Biochemist: What is the starting design, and how does it sit? Here are the sequences.

Target, a protein-L-isoaspartate O-methyltransferase from a Gammaproteobacteria bacterium: MKDHNSSSLNKVKNYIRTFNIIDEDVLDSMCDTDRSLFTPDYYKPFAYSDIQIPLSHGQKMLLPSVEGTILQEMKLTKEDKLLVCGSGTGYLSVCATKLASHVTGIDIHEDFILKSFENTKTHKPKNLSLKHLDINNNWDIISDYNRIIMTFSVNSSKMILDHMSEDSRAFIFTGDEYSPIKSGKIISKTENNGYTRDHIIQTNINHIIKGLNDDD

Starting minibinder: MSLEEIQEVFKEFQEAAKDYDPDDPEQVDDMGRLYLELQFFAAAPDDELSDEEKALREEVQEALQAFKDQVMRQGEEREAKDDRRRRRR

Predicted complex (target, then binder):
Amino acid sequence: MKDHNSSSLNKVKNYIRTFNIIDEDVLDSMCDTDRSLFTPDYYKPFAYSDIQIPLSHGQKMLLPSVEGTILQEMKLTKEDKLLVCGSGTGYLSVCATKLASHVTGIDIHEDFILKSFENTKTHKPKNLSLKHLDINNNWDIISDYNRIIMTFSVNSSKMILDHMSEDSRAFIFTGDEYSPIKSGKIISKTENNGYTRDHIIQTNINHIIKGLNDDD
Amino acid sequence: MSLEEIQEVFKEFQEAAKDYDPDDPEQVDDMGRLYLELQFFAAAPDDELSDEEKALREEVQEALQAFKDQVMRQGEEREAKDDRRRRRR
């Protein structure tokens, strides 16, 4: 009996399309990266489910629809250097390596970084860096990238805007810490400290870890 | 996928869900494939489905939710057991 794995990959791609993901490079990046390899073993059947899969520390994986929306709206090219704040299990960061020149994933949780190395060891992207970093002590790193993704919400975009370079683009989530729904936005930094904001999506997402904003 | 193919996958899913063992890698892989295919069917737009397929979609959605709830509940029970010391009597 013949193997039908290519049929299964086509179905994954078609499912992701139902979330209004139409960029073929984004679709290919998400399908060529097996999300089940980045999903905790216990929850593996739900790798493409419409739930936020539990992680340690009360954290959760993003929905696949949110991941695809972020990647599509960021308009990544092979000239782009991307920073992913809150890299988690590494799935979104690895998808992005197929789209950007270089991807740096950071996370405040060291065990997430170690797990991300483990998840990528069989197919290690040459253009991926993973670092254990607390963004609250390292906002300056943002100026080294022309593309920034934050996978957690903040109360305001001030710190990100203050550190974004001219002609850079970020996907961030904003909202009150206790709001159940946060606003996902594209921010584009322009000349003379100008910027634009475009609302993209509303979704439930974890807030920046307590204490990261206390010393602002 | 045809209605008959969906019905066959659904039957396989229901059988695999009986006594499902999330610690058995083969069962996890098999369930992952079955669950994903049914999830694709369950997500289809109304205008792409016949009335018969819409009725099956509802049945599939309920079964997928029940299985997910079962696995999530078992996961919570495993975490609770890990937190408790054994009682001595």
């Amino acid at each position: 009996m013949k193997d039908h794995n290519s049929s299964s990959l086509n179905k994954v791609k078609n499912y992701i399309r139902t979330f209004n993901i139409i960029d073929e490079d984004v679709l290919d990046s998400m399908c060529d990266t097996d999300r089940s390899l980045f999903t905790p073993d216990y929850y593996k059947p739900f790798a493409y489910s419409d739930i936020q899969i539990p992680l340690s520390h009360g954290q959760k994986m993003l929905l696949p629809s949110v991941e695809g929306t972020i990647l599509q709206e960021m308009k990544l090219t092979k000239e782009d250097k991307l920073l992913v704040c809150g890299s988690g299990t590494g799935y979104l960061s690895v998808c992005a390596t197929k789209l950007a020149s270089h991807v740096t994933g950071i996370d405040i949780h060291e065990d997430f970084i170690l797990k991300s190395f483990e998840n990528t060891k069989t197919h290690k992207p040459k253009n991926l860096s993973l670092k254990h970093l607390d963004i609250n002590n390292n906002w300056d790193i943002i100026s080294d990238y022309n593309r920034i993704i934050m996978t957690f919400s903040v109360n305001s975009s001030k710190m990100i805007l203050d550190h974004m370079s001219e002609d850079s683009r970020a996907f961030i989530f904003t909202g009150d810490e206790y709001s159940p729904i946060k606003s996902g936005k594209i921010i584009s930094k322009t000349e003379n400290n100008g910027y634009t904001r475009d609302h993209i999506i509303q979704t439930n997402i974890n807030h920046i870890i307590k204490g990261l904003n206390d010393d602002d | 996928m045809s209605l008959e193919e969906i019905q066959e996958v659904f039957k396989e899913f229901q059988e695999a869900a009986k006594d499902y063992d999330p610690d058995d890698p083969e069962q996890v892989d098999d369930m992952g494939r079955l669950y994903l295919e049914l999830q694709f069917f369950a997500a289809a737009p109304d205008d792409e489905l016949s009335d018969e397929e819409k009725a099956l979609r509802e049945e599939v959605q309920e079964a997928l939710q029940a299985f997910k709830d079962q696995v999530m509940r078992q996961g919570e029970e495993r975490e609770a057991k890990d937190d408790r010391r054994r009682r001595r009597r």

Structural biologist: Every structure and effect here is a prediction, with no binding measurements behind it. The 89-residue binder uses mainly its second and third helices. Helix 2 meets K11, V12 and Y15 on a target helix and reaches a target loop region running from D41 to P54. Helix 3 lies along that loop, against its Y42, Y43, F46, I51 and P54.

Biochemist: Take the binder swap A43I. Alanine in helix 2 rests against target Y15.

Structural biologist: That is predicted to be tolerated, with no real change. Isoleucine still meets Y15, but binder Q39 stops packing against the ring, so one contact may simply offset another. The starting sequence stays as the working design.

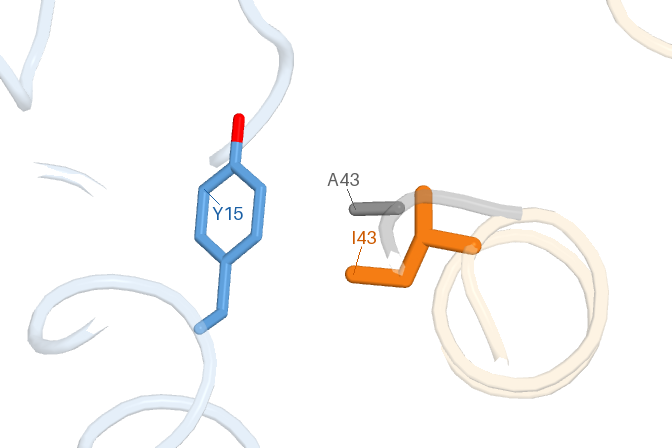
A43I beside target Y15, with the old side chain gray, the new one orange and target residues blue. Only one of the repeated predictions is pictured each time, with dashes for its possible hydrogen bonds; a bond that most other predictions lack is treated as absent in the text.

Biochemist: What about V28K, where the helix 2 valine lies against target K44 and P45?

Structural biologist: The swap is predicted to be damaging. Lysine keeps P45 and forms a salt bridge and a backbone hydrogen bond with target D41, but leaves K44. Exposed polar bonds compete with water and may not repay the lost packing.

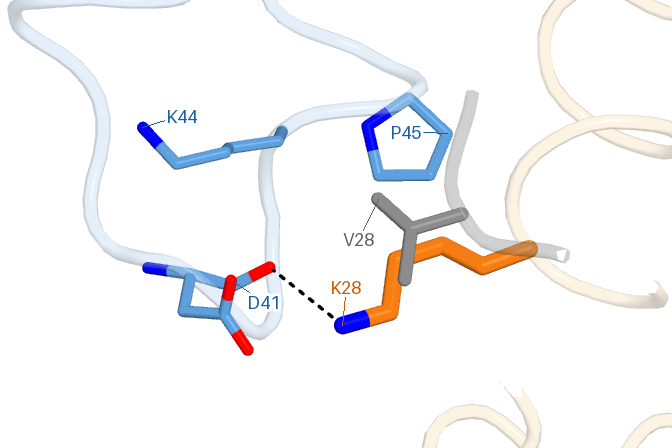
V28K with target D41, K44 and P45.

Biochemist: And F40A+Q74E? The phenylalanine covers target K11, V12 and Y15, while the helix 3 glutamine only grazes target Y42.

Structural biologist: Together they are predicted to be tolerated, though they bring no gain and are not kept. Alanine reaches only K11, and glutamate stays marginal. Binder L36 now meets target V12, which may partly make up for the missing ring.

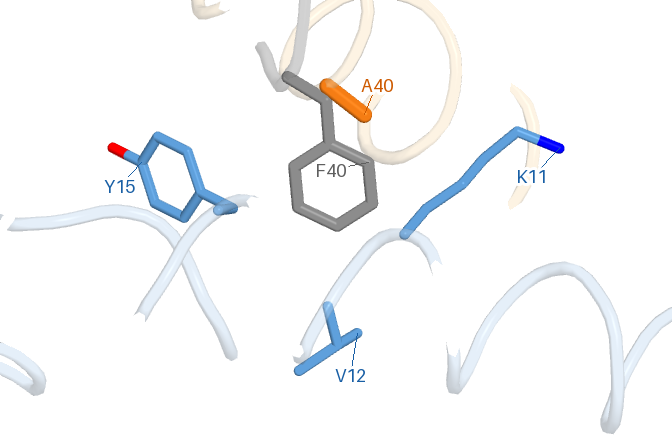
F40A with target K11, V12 and Y15.

Biochemist: Binder R78, in helix 3, leans on target Y42. What does R78Y do?

Structural biologist: It is predicted to be severely damaging. The tyrosine finds no stable partner, and the backbone hydrogen bond between binder G75 and Y42 disappears. Arginine's long, flexible chain probably reaches the target ring where a rigid aromatic cannot.

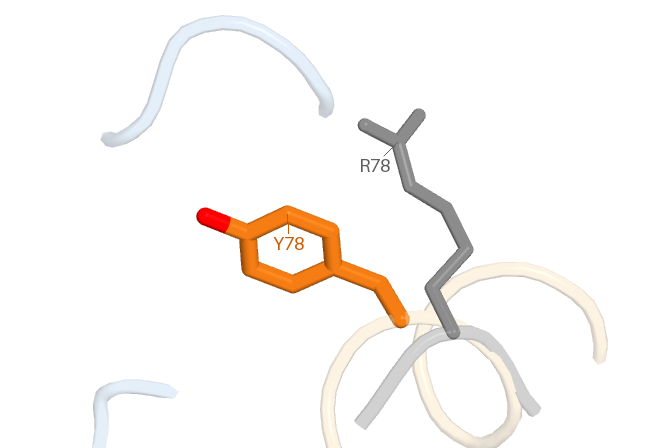
R78Y, with the old binder laid onto the new pose and no target residue near enough to draw.

Biochemist: Consider P22I+E37W. The proline, in a binder loop, touches target Y42, and the helix 2 glutamate forms a salt bridge with target K11.

Structural biologist: Heavy damage is predicted. Isoleucine still touches Y42 and tryptophan lies against K11, but the salt bridge is gone. Y42 also loses its packing with binder V71 and its bond to binder G75. The hold on Y42 seems to loosen, though neither swap can be blamed alone.

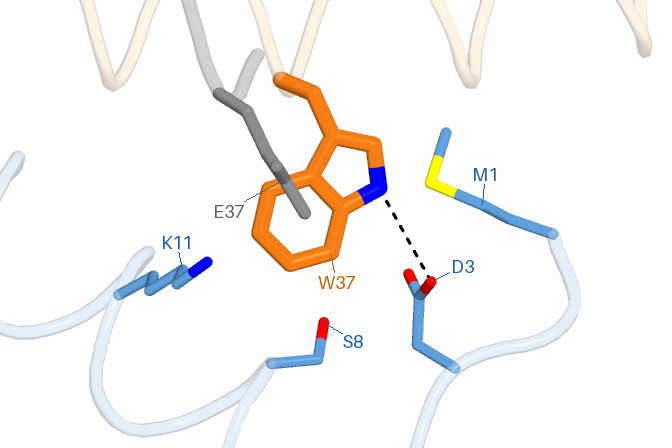
E37W with target M1, D3, S8 and K11.

Biochemist: How does P22K fare, replacing that same proline beside target Y42?

Structural biologist: It is predicted to be very damaging. Lysine still touches Y42, so the contacts don't explain it. Proline restricts the backbone, and both replacements may leave the binder loop less well shaped.

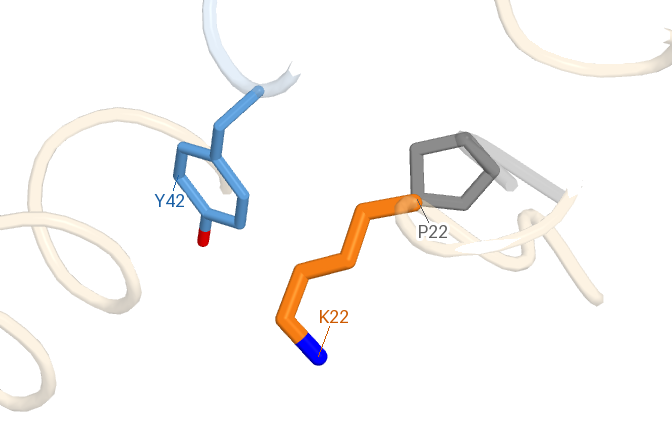
P22K beside target Y42.

Biochemist: What of L36V+V71A? The helix 2 leucine meets target Y48. The helix 3 valine sits against target Y42 and F46, with a backbone hydrogen bond to Y42.

Structural biologist: This pair is predicted to be highly damaging, and the binder no longer has a reliable placement. Both swaps shorten hydrophobic side chains facing aromatic rings, plausibly leaving gaps, but their effects can't be separated.

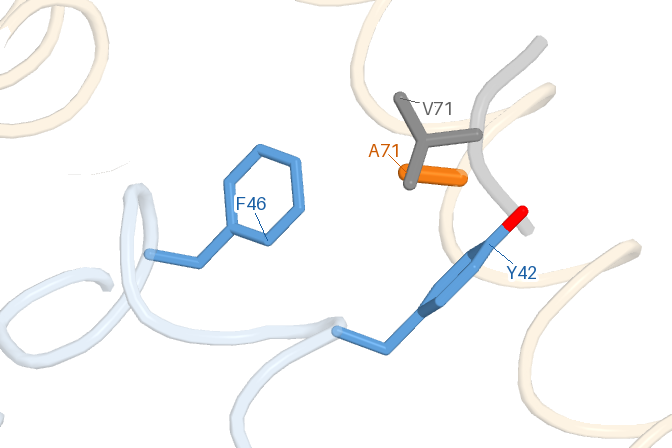
V71A with target Y42 and F46.

Biochemist: And M31R, at the helix 2 methionine lying on target P45?

Structural biologist: The prediction is severe damage. Arginine makes no lasting contact, binder V28 leaves target K44, and the bond from binder G75 to target Y42 is lost. A proline ring offers a nonpolar surface, which likely suits methionine much better than a charged group.

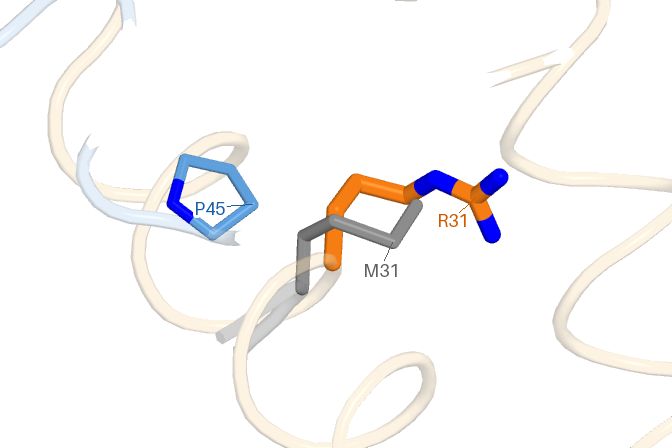
M31R beside target P45.

Biochemist: D83R lies far along helix 3, where the aspartate has no regular contact with the target. What happens?

Structural biologist: It is predicted to be advantageous, and D83R enters the working design. Arginine has no regular partner either, so direct contacts offer no explanation. The charge reversal might affect the helix or longer-range electrostatics.

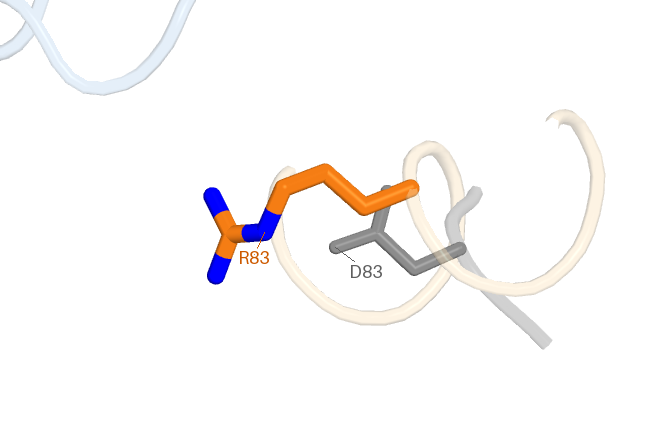
D83R, with the old binder laid onto the new pose and no target residue within drawing range.

Biochemist: What about F40Y, adding a hydroxyl to the ring over target K11, V12 and Y15?

Structural biologist: That design is predicted to be damaging. Tyrosine touches target K11 and N14 but leaves V12 and Y15. Binder L36 moves from target Y48 to V12, and binder M72 loses target I51. Since the design with alanine here held up, a poorly accommodated hydroxyl seems a likelier cause than lost ring contacts alone.

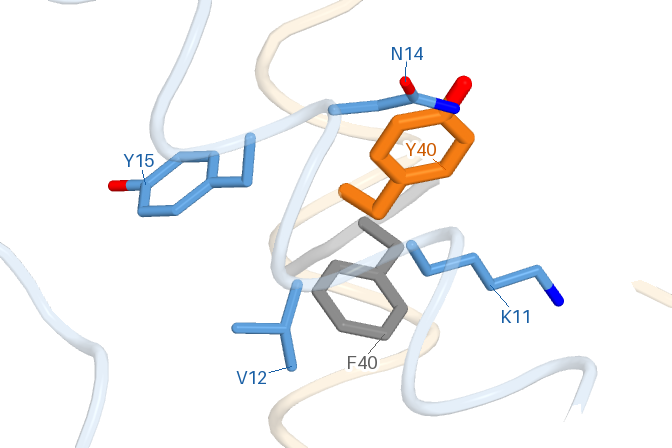
F40Y with target K11, V12, N14 and Y15.

Biochemist: Binder G75 hydrogen-bonds to target Y42 through its backbone. How does G75E turn out?

Structural biologist: It is predicted to be strongly damaging. Glutamate meets target P54 and the binder shifts. Y42 now bonds to the backbone of binder P22, D23 and D24, while binder V28 and M31 lose target K44 and P45. Glycine probably allows a close approach that this side chain obstructs.

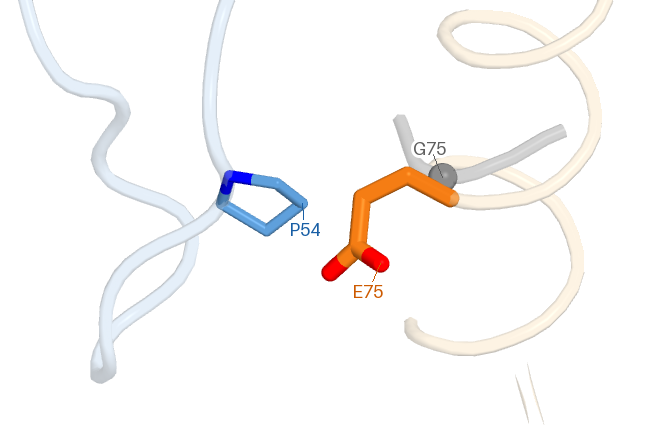
G75E beside target P54, with the old binder laid onto the new pose.

Biochemist: And Q39L? In the working design, this helix 2 glutamine packs against target Y15 and hydrogen-bonds to Y15, S49 and the backbone of Y48.

Structural biologist: The swap is predicted to be advantageous and is carried forward. Leucine gives up those bonds and nestles against both Y15 and Y48, while binder Y35 gains a hydrogen bond to target S49. A site flanked by aromatic rings apparently rewards hydrophobic packing more than glutamine's polar bonds.

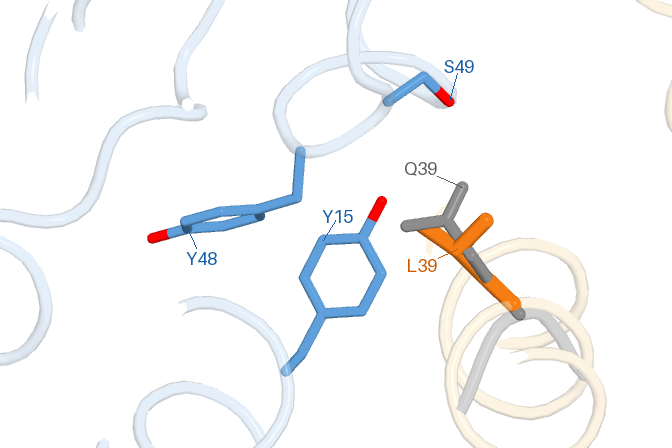
Q39L with target Y15, Y48 and S49.

Biochemist: Take G32S+K68I. The helix 2 glycine just brushes target P45, and the helix 3 lysine lies across target F46 and I51.

Structural biologist: The pair is predicted to be advantageous, and both join the working design. Serine only skims target K44 and P45, isoleucine keeps F46 and I51, and binder D23 now touches target Y42. Isoleucine may cover that greasy patch without bringing a charge, and serine may steady the helix, but neither is tested alone.

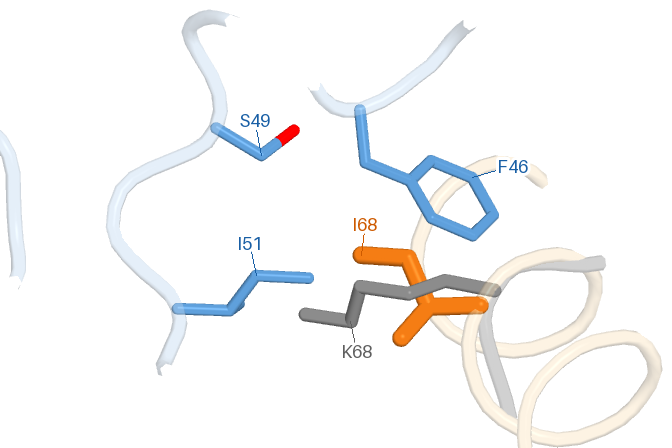
K68I with target F46, S49 and I51.

Biochemist: What does R88G do near the binder's C-terminus, where arginine has no consistent target partner?

Structural biologist: It is predicted to be tolerated, with little difference either way, so arginine stays. Glycine has no consistent partner either, suggesting that this position adds little to the interface.

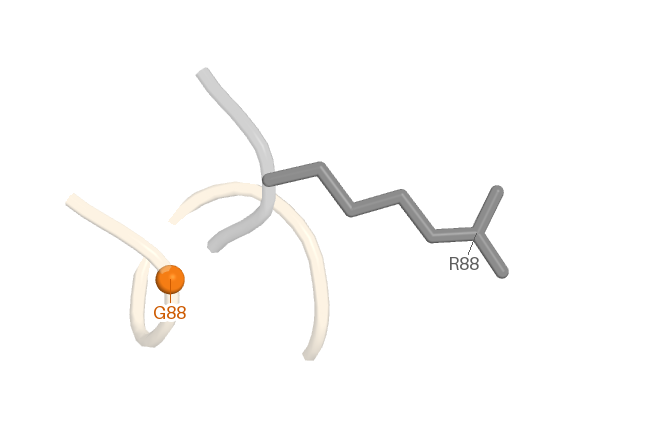
R88G, with the old binder laid onto the new pose and no target residue close enough to show.

Biochemist: And R86I, at another helix 3 arginine without a stable target contact?

Structural biologist: The predicted effect is neutral, and the swap is not adopted. Isoleucine settles on nothing, so its hydrophobic surface presumably has nothing to bury against.

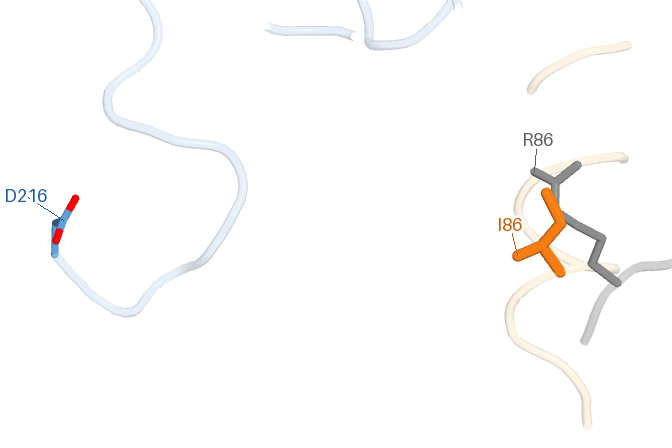
R86I with target D216.

Biochemist: E37R reverses the charge of the glutamate paired with target K11. What follows?

Structural biologist: It is predicted to be tolerated, though glutamate remains in the working design. The salt bridge vanishes and arginine finds no lasting partner. That ion pair seems to contribute little, so its loss alone is unlikely to explain the result with P22I+E37W.

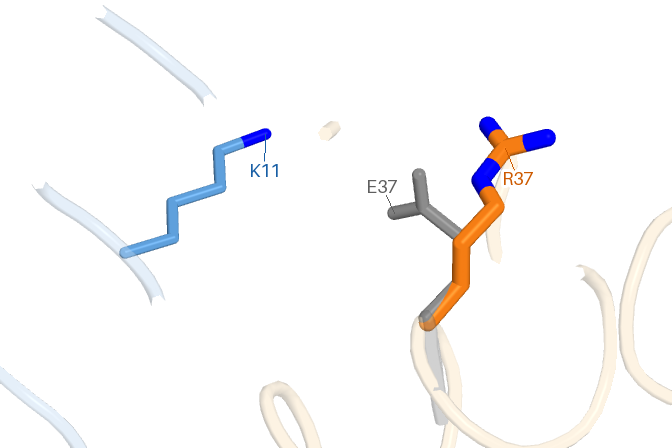
E37R beside target K11.

Biochemist: What about I68M+M72L in helix 3? Isoleucine covers target F46 and I51, and methionine touches target P54.

Structural biologist: These are predicted to be tolerated, leaving the working design as it is. M68 keeps the same partners, L72 reaches target Y43 and I51 as well as P54, and binder D23 loses target Y42. This patch appears to accept different hydrophobic shapes, and extra contacts need not bring a gain.

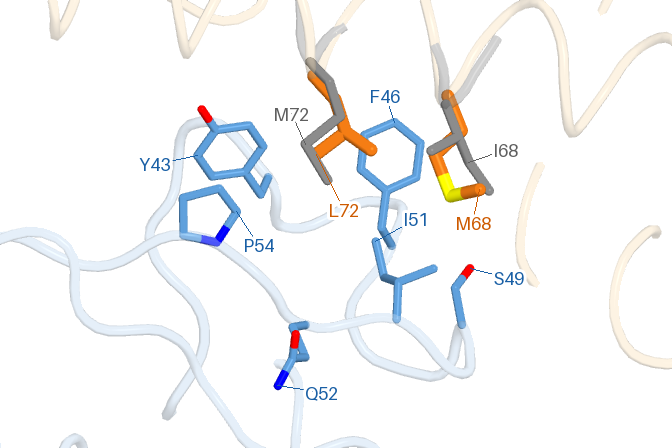
I68M+M72L with target Y43, F46, S49, I51, Q52 and P54.

Biochemist: And L39Q+R78Y? The leucine sits against target Y15 and Y48, and the arginine against target Y42.

Structural biologist: The combination is predicted to be badly damaging. Glutamine regains hydrogen bonds to target Y15 and S49 but drops the Y48 packing, and tyrosine again has no stable partner. Binder D23 loses Y42, and binder I68 loses target I51. Both swaps probably contribute, since each residue was the poorer choice when compared singly.

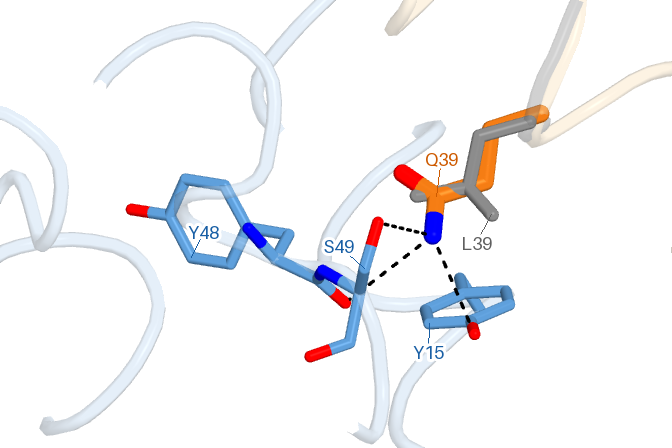
L39Q with target Y15, Y48 and S49.

Biochemist: Which design comes out best overall?

Structural biologist: The one carrying G32S+Q39L+K68I+D83R. It is predicted to be far better than the start, and its interface is modelled with confidence.

Final sequence: MSLEEIQEVFKEFQEAAKDYDPDDPEQVDDMSRLYLELLFFAAAPDDELSDEEKALREEVQEALQAFIDQVMRQGEEREAKDRRRRRRR

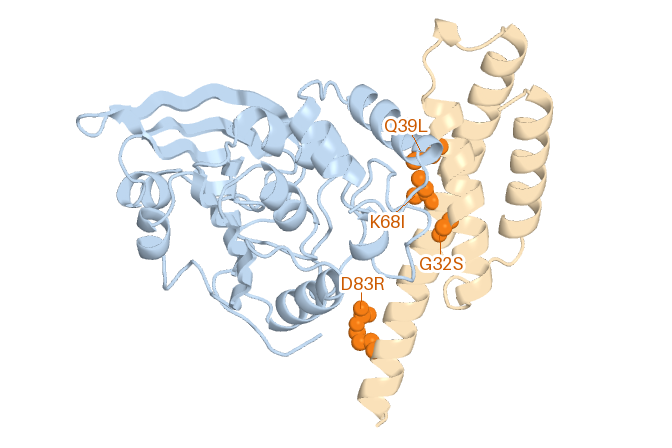
The final complex, with the target pale blue, the binder pale orange and side chains that differ from the start as orange spheres.

Biochemist: So what does this target want from a binder?

Structural biologist: The predictions favor nonpolar cover for its aromatic patches. That means leucine at binder position 39 against target Y15 and Y48, methionine at 31 on target P45, and valine at 28 beside target K44. Binder Y35 and F67 also cover target F46, though neither is varied. Hydrophobic residues suit binder positions 68 and 72, and L36 and V71 should not be shortened together.

Around target Y42, the predictions favor binder proline at 22, glycine at 75 and arginine at 78. Arginine is also preferred at 83, for unclear reasons. The salt bridge to target K11 looks dispensable, and binder positions 43, 86 and 88 allow some freedom. The binder changes to avoid are lysine at 22 or 28, arginine at 31, glutamate at 75, and tyrosine at 40 or 78.